Nanobody variants against a Calx-beta domain-containing protein

A tyrosine lies exposed on a beta strand of the target, a Calx-beta domain-containing protein from Gammaproteobacteria. The site around it is mostly strand, with hydrophobic side chains set among polar and charged ones. All structures and binding effects here are computed, and none is measured.

Target sequence: MLSSRHYDTVTFDVRDNATMLFFARTSAAGDIEDYLLLMRADGEDLDESIYLEINENQFAGHDLIQEARMTGNMLTLELREPVAELDGASEIVLTFDDSPENRSSIKSGALRVLGNTLAGGHA

Starting nanobody sequence: QLQLVESGGGLVQAGGSLRLSCTASGSAFMMGWFRQGPGKEREFVAYISARSGAKYYADSVKGRFTISRDNAKNTLYLQMNSLKSEDTAVYYCAAMRLVNLGLDFVWGKGTRVTVSS

Predicted complex (target, then binder):
């Protein structure tokens, strides 16, 4: 079972102690309709959880991602357990607008936030 | 335009406590606290989800700081306990918004916290 979604805007923010990767769907009026947030404090502890939030589903949690995969303009998050808030899904498949800026932002941000969770996740 | 105004900073002895407040002038998503210590880059401190109430903290403040919010007052709080000299910084409230042609943080002007030994 998978949950699919598309976002038109991607931004990441890197601090010495944390990285945040935002996926947003925006309205024609310039409002944010939904977002997906991945966040990781940049401690060296591999047991530190990756924070995942999906605003539309009012869903958030730590340490939910077993493996992530990036292919072109698609990011797949395999979850450790099915999620009721996502209708029992065990995978999230998100796509984003295909632009050089979005691809560059996601590649850099995904590697920093997901680390070893990202399959093939070293440069 | 969204404006964020921090308050509650001051001088405090090591081991002491302070509570910071941030009032938003309009709807704000993804509110959190950041700080900038002397000679350092601005760093993440704490985040709270508007809808789920889930919280996330930087490792350096876990167990000592508590983020909370009062939606009725559009106010974000940071309770800081067991303060250490390394907590000395200007503390900034932040929210994420669509600004011009992208997503970016909107920042307050900051409130200074000085922890004396």

Numbering is sequential along each chain and follows no antibody scheme. Each trial edits the running best, initially the starting nanobody, and is compared with it.

What does Tyr47→Leu/Phe105→Val do? Binder Tyr47 rests on target Leu37, Met39 and Tyr51 and hydrogen-bonds to Glu53, while binder Phe105 lies against target Asp13. The pair scores far below the start and yields no reliable pose. Both smaller side chains probably cover less surface, and leucine cannot make the hydrogen bond.

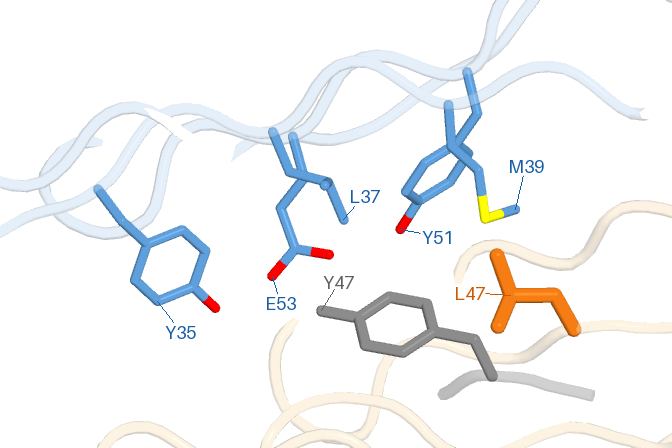
Tyr47→Leu beside target Leu37, Met39, Tyr51 and Glu53, with the old side chain gray, the new one orange and target residues blue. The close-ups each come from a single predicted structure, whose polar contacts are dashed; some don't hold up in repeat predictions, and the text doesn't count them.

How does Lys55→Thr/Gly102→Glu fare, given that binder Lys55 hydrogen-bonds through its backbone to target His62 and binder Gly102 has no lasting contact? It is predicted to boost binding greatly and becomes the running best. Thr55 keeps the backbone bond and Glu102 finds no steady partner, so the contacts do not explain the gain. Threonine's preference for strands, or a stiffer loop without glycine, might contribute.

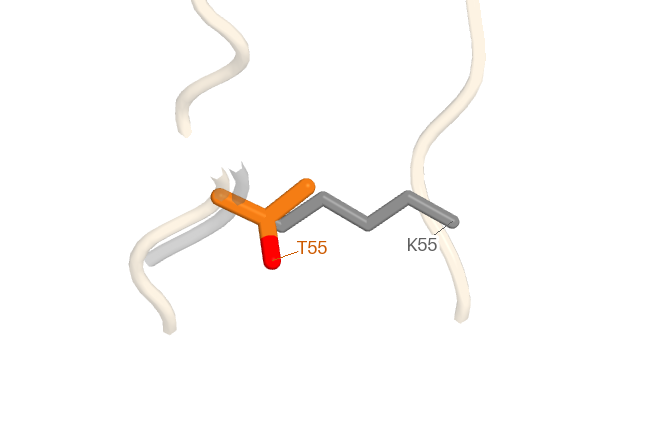
Lys55→Thr, with no target residue near enough to draw.

What follows from Ser49→Lys/Tyr56→Ile? Binder Ser49 hydrogen-bonds to target Glu53. Binder Tyr56 sits among target Met39, Arg40, Ala41, Tyr51 and His62, bonding to the backbone of target Ala41 and Ser49. The variant scores far below the running best and cannot be placed with confidence. Isoleucine may substitute poorly for a flat ring, and lysine may be too long for serine's place.

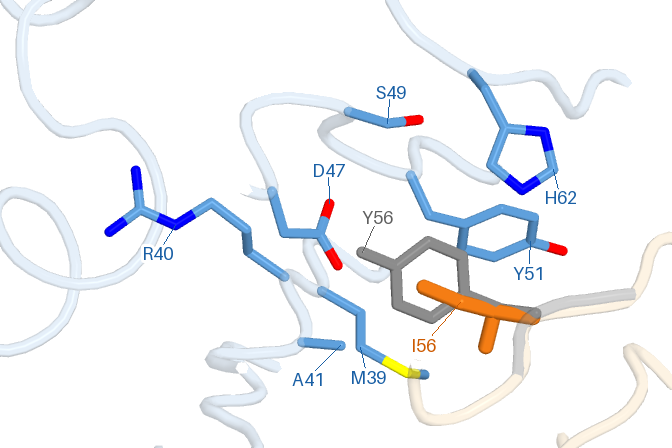
Tyr56→Ile laid onto the earlier pose, among target Met39, Ala41, Tyr51 and His62.

What about Tyr47→Glu/Ser52→Lys, which replaces the ring over target Leu37, Met39 and Tyr51 and a serine that grazes target Gln58 and Ala60? These edits are predicted to diminish binding sharply. No dependable pose emerges, plausibly because glutamate brings negative charge to a hydrophobic patch beside target Glu53.

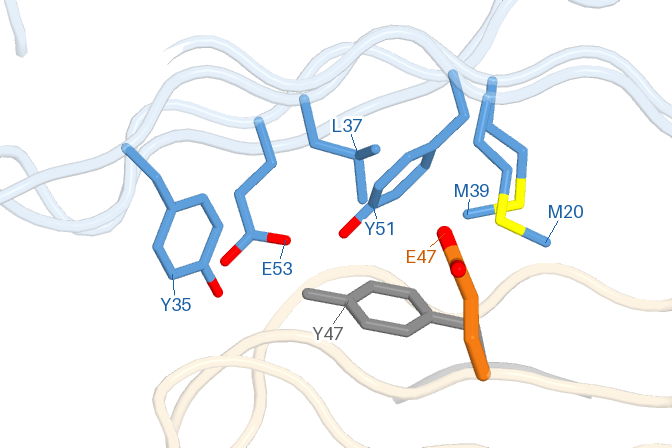
Tyr47→Glu laid onto the earlier pose, near target Leu37, Met39, Tyr51 and Glu53.

How does Tyr47→Arg/Arg51→Met compare? It changes the same ring, along with binder Arg51, which touches target Asn55 and Gln58 and bonds to the Asn55 backbone. It scores far below the running best, with its placement uncertain. Arginine could in principle pair with target Glu53, but probably cannot replace the ring's fit on the hydrophobic patch.

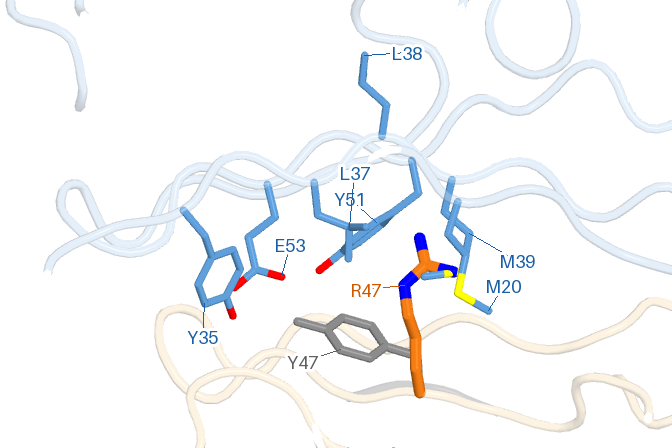
Tyr47→Arg laid onto the earlier pose, near target Leu37, Met39, Tyr51 and Glu53.

What comes of Arg51→Thr/Leu101→Lys, which changes that arginine beside target Asn55 and a leucine just brushing target Thr9? The pair scores above the running best and is carried forward. Binder Thr51 hydrogen-bonds to target Asn55, and binder Lys101 skims target Asp8, Thr9 and Thr11. A short side chain may bond at less cost in flexibility, or lysine may suit the nearby aspartate.

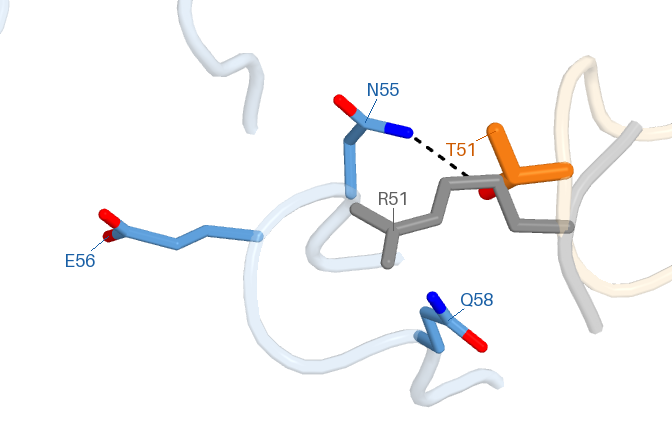
Arg51→Thr beside target Asn55, Glu56 and Gln58.

What happens with Ser49→Pro/Phe105→Tyr, at the binder's contacts with target Glu53 and Asp13? The edits are predicted to diminish binding greatly, and the model settles on no trustworthy pose. Proline removes the bonding hydroxyl and may distort the strand, while tyrosine's added hydroxyl may crowd its neighbors.

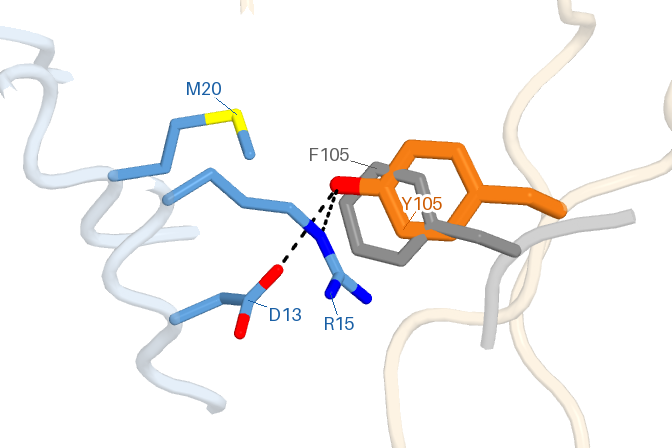
Phe105→Tyr beside target Asp13, Arg15 and Met20.

Where does Tyr47→Met/Tyr56→Met land, replacing both rings that touch target Met39 and Tyr51? It scores far below the running best. The pose shifts, with binder Met47 reaching only target Met39, and binder Met56 only target Ala41 and His62. Other contacts rearrange, and the tyrosines' hydrogen bonds are gone. Hydrophobic character alone seems insufficient for this pair of positions.

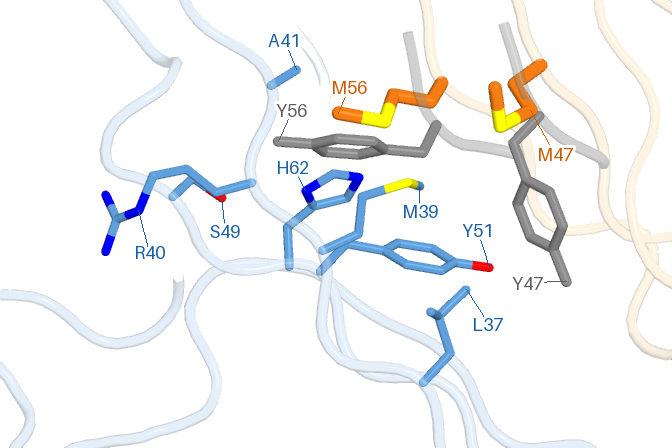
Tyr47→Met/Tyr56→Met among target Leu37, Met39, Ala41, Tyr51 and His62.

What is the effect of Glu102→Asp/Phe105→Glu, where binder Glu102 now grazes target Thr11 and binder Phe105 covers target Asp13? This pair is predicted to diminish binding steeply. Asp102 has no stable contact. Glu105 forms a salt bridge with target Arg15 but sits close to Asp13, so repulsion and the missing ring may outweigh the new attraction.

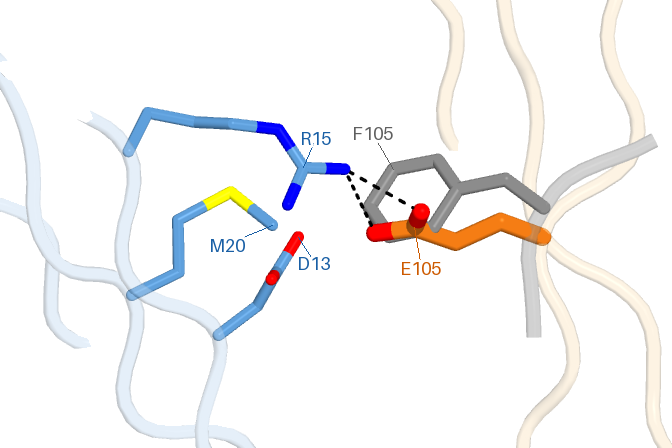
Phe105→Glu beside target Asp13, Arg15 and Met20.

How does the design respond to Tyr56→His/Lys101→Asn, which alters the ring between target Met39 and His62 and the light contact near target Asp8? It scores far below the running best, leaving no clear pose to inspect. Histidine may be too small and polar for tyrosine's place, though losing the lysine could also matter.

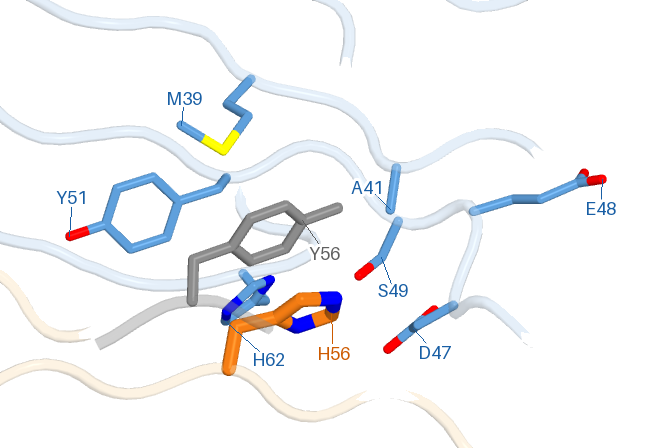
Tyr56→His among target Met39, Ala41, Tyr51 and His62.

What does Ser52→Thr/Leu98→Trp bring, when binder Ser52 brushes target Gln58 and binder Leu98 meets target Thr9, Phe22 and Ile32? The result scores far below the running best. Yet Thr52 now rests on target Glu53 and Gln58, and Trp98 adds target Ala24, Thr26 and a bond to the Gly30 backbone. The contacts leave the loss unexplained, although the extra bulk may strain the fit.

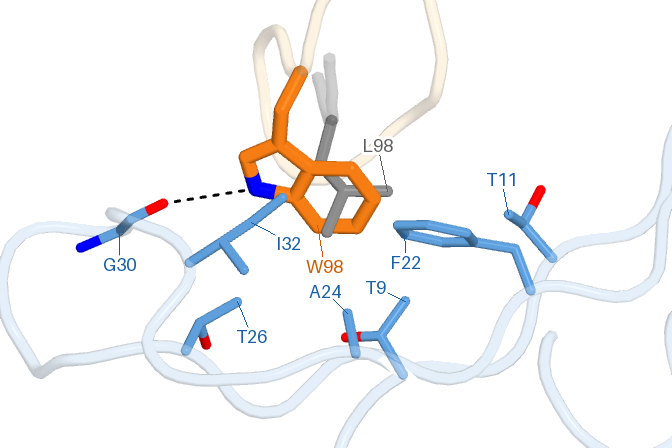
Leu98→Trp among target Thr9, Phe22, Ala24, Thr26, Gly30 and Ile32.

What of Phe29→Leu/Ala54→Ser, with binder Phe29 against target Ile32 and Tyr35, and binder Ala54 against target Tyr51? It scores about level with the running best and is not kept. Leu29 retains Ile32 but not Tyr35, and Ser54 still meets Tyr51, suggesting that both positions tolerate modest changes.

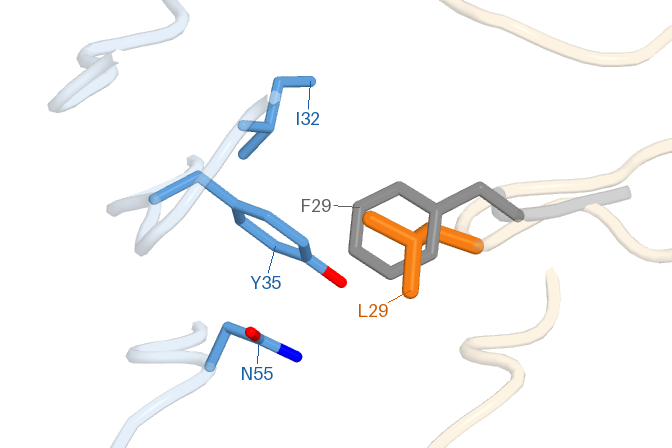
Phe29→Leu beside target Ile32, Tyr35 and Asn55.

How does Met30→Asn/Tyr56→Phe perform? Binder Met30 lies on target Phe22 and Tyr35, and binder Tyr56 bonds to the backbone of target Ala41 and Ser49. The pair is predicted to boost binding and becomes the running best. Asn30 hydrogen-bonds to target Tyr35, while binder Phe29 and Met96 pick up target Phe22. Phe56 loses the hydrogen bonds but keeps the ring's neighbors, so the ring appears to matter more than the hydroxyl.

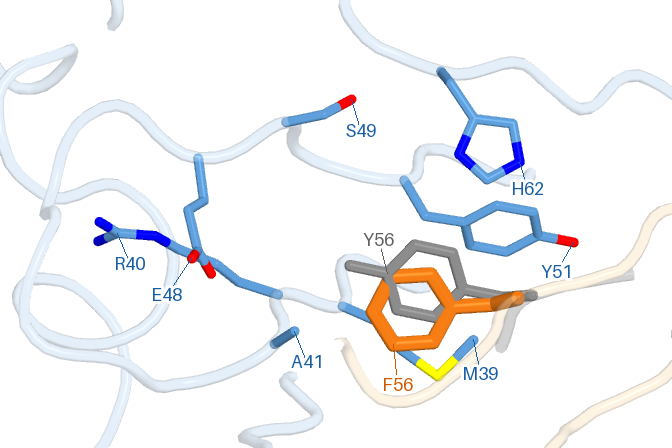
Tyr56→Phe among target Met39, Arg40, Ala41, Tyr51 and His62.

What results from Phe56→Tyr/Glu102→Gln, which returns the hydroxyl to that ring and neutralizes the residue grazing target Thr11? Predicted binding is essentially unchanged, and the running best stays. Tyr56 regains its bonds to the target backbone and Gln102 still skims Thr11. This hints that Asn30 drove the preceding gain, though no variant isolates it.

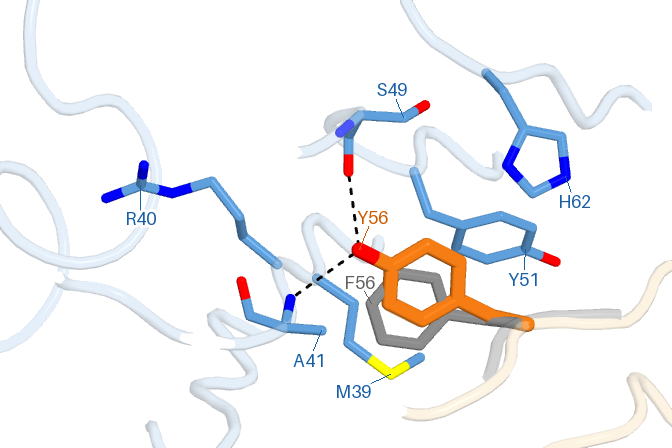
Phe56→Tyr among target Met39, Ala41, Ser49, Tyr51 and His62.

Where does Tyr47→Met/Leu103→Tyr stand? Binder Tyr47 spans target Leu37, Met39, Tyr51 and Glu53. Binder Leu103 contacts target Thr11, Phe12, Met20 and Phe22, with its backbone bonded to Thr11. The variant scores far below the running best and has no convincing pose. Losing the Tyr47 ring may be enough to explain this, but Tyr103 could also be too large.

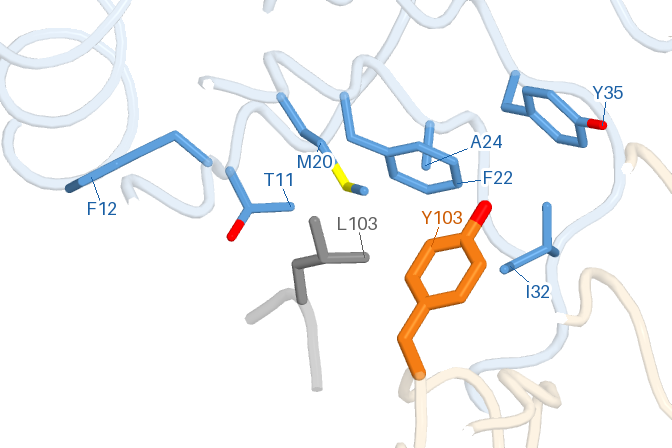
Leu103→Tyr laid onto the earlier pose, near target Thr11, Phe12, Met20 and Phe22.

What does Ala54→Val/Phe56→His do to two binder positions that both lean on target Tyr51? It is predicted to diminish binding heavily. Val54 adds target Ala60, while His56 hydrogen-bonds to target His62 but loses Arg40 and Ala41. As with the earlier histidine, a smaller polar ring may fill the site poorly, though valine may share the blame.

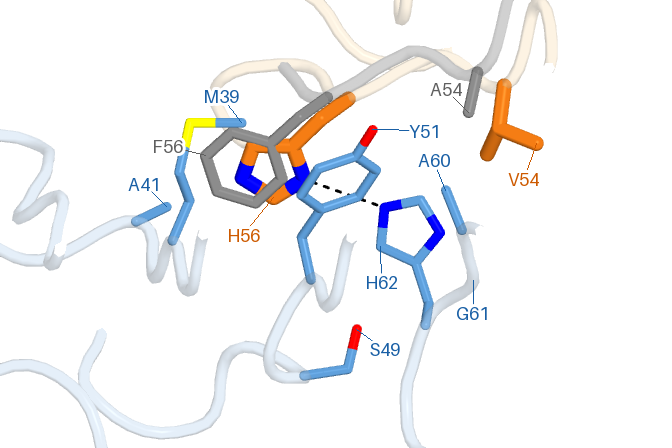
Ala54→Val/Phe56→His among target Met39, Tyr51, Ala60 and His62.

How does Ser49→Asn/Leu98→Tyr turn out, changing the serine bonded to target Glu53 and the leucine on target Phe22 and Ile32? It scores far below the running best. Asn49 bonds to target Tyr35 and Glu53, and Tyr98 bonds to target Thr9 and reaches Ala24 and Thr26. However, binder Leu103 loses target Phe12 and its backbone bond to Thr11, so the larger residues may displace its loop.

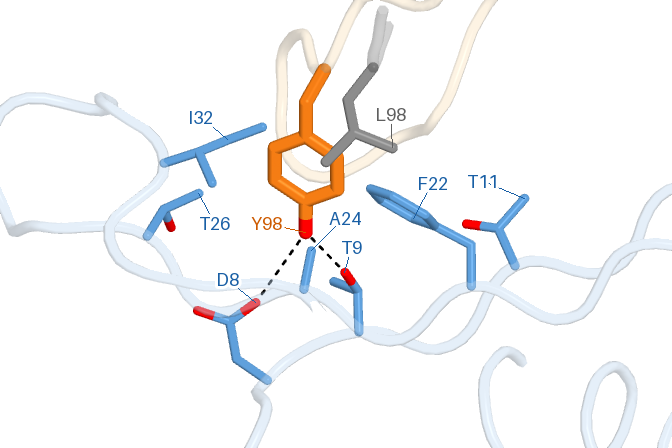
Leu98→Tyr among target Thr9, Phe22, Ala24, Thr26 and Ile32.

The best design overall carries Met30→Asn/Arg51→Thr/Lys55→Thr/Tyr56→Phe/Leu101→Lys/Gly102→Glu. It scores far above the start, and its interface is predicted with confidence.

Final sequence: QLQLVESGGGLVQAGGSLRLSCTASGSAFNMGWFRQGPGKEREFVAYISATSGATFYADSVKGRFTISRDNAKNTLYLQMNSLKSEDTAVYYCAAMRLVNKELDFVWGKGTRVTVSS

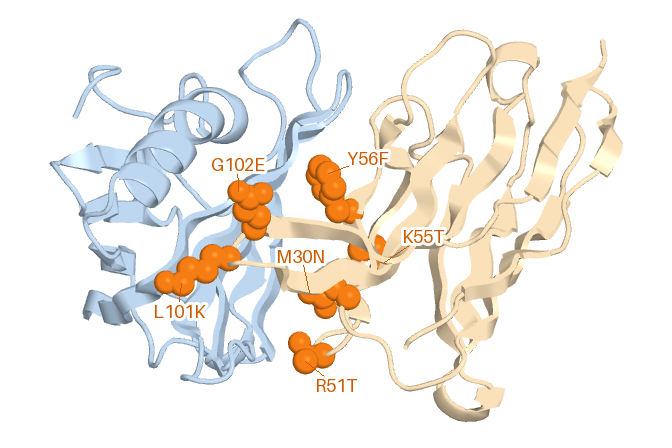
The whole final complex, with the target pale blue, the binder pale orange and the side chains that differ from the start as orange spheres.

The predictions favor a binder that sets two aromatic rings against target Met39 and Tyr51: tyrosine at position 47, which also bonds to target Glu53, and phenylalanine or tyrosine at 56. They favor leucines at binder positions 98 and 103 around target Phe22, and binder Phe105 over target Asp13 and Met20. Binder Phe44, never varied, adds contacts with target Asn17, Ala18 and Met20. Compact polar residues suit the remaining positions, with binder Ser49 bonding to target Glu53, binder Asn30 to target Tyr35, and threonines at binder positions 51 and 55.

Because the edits come in pairs, each single preference is an inference. The predictions disfavor aliphatic or charged replacements for Tyr47, histidine or nonaromatic residues at 56, larger residues or proline at 49, bulky rings at 98 and 103, and an acid at 105 beside target Asp13. They favor preserving the existing fit over simply adding contacts.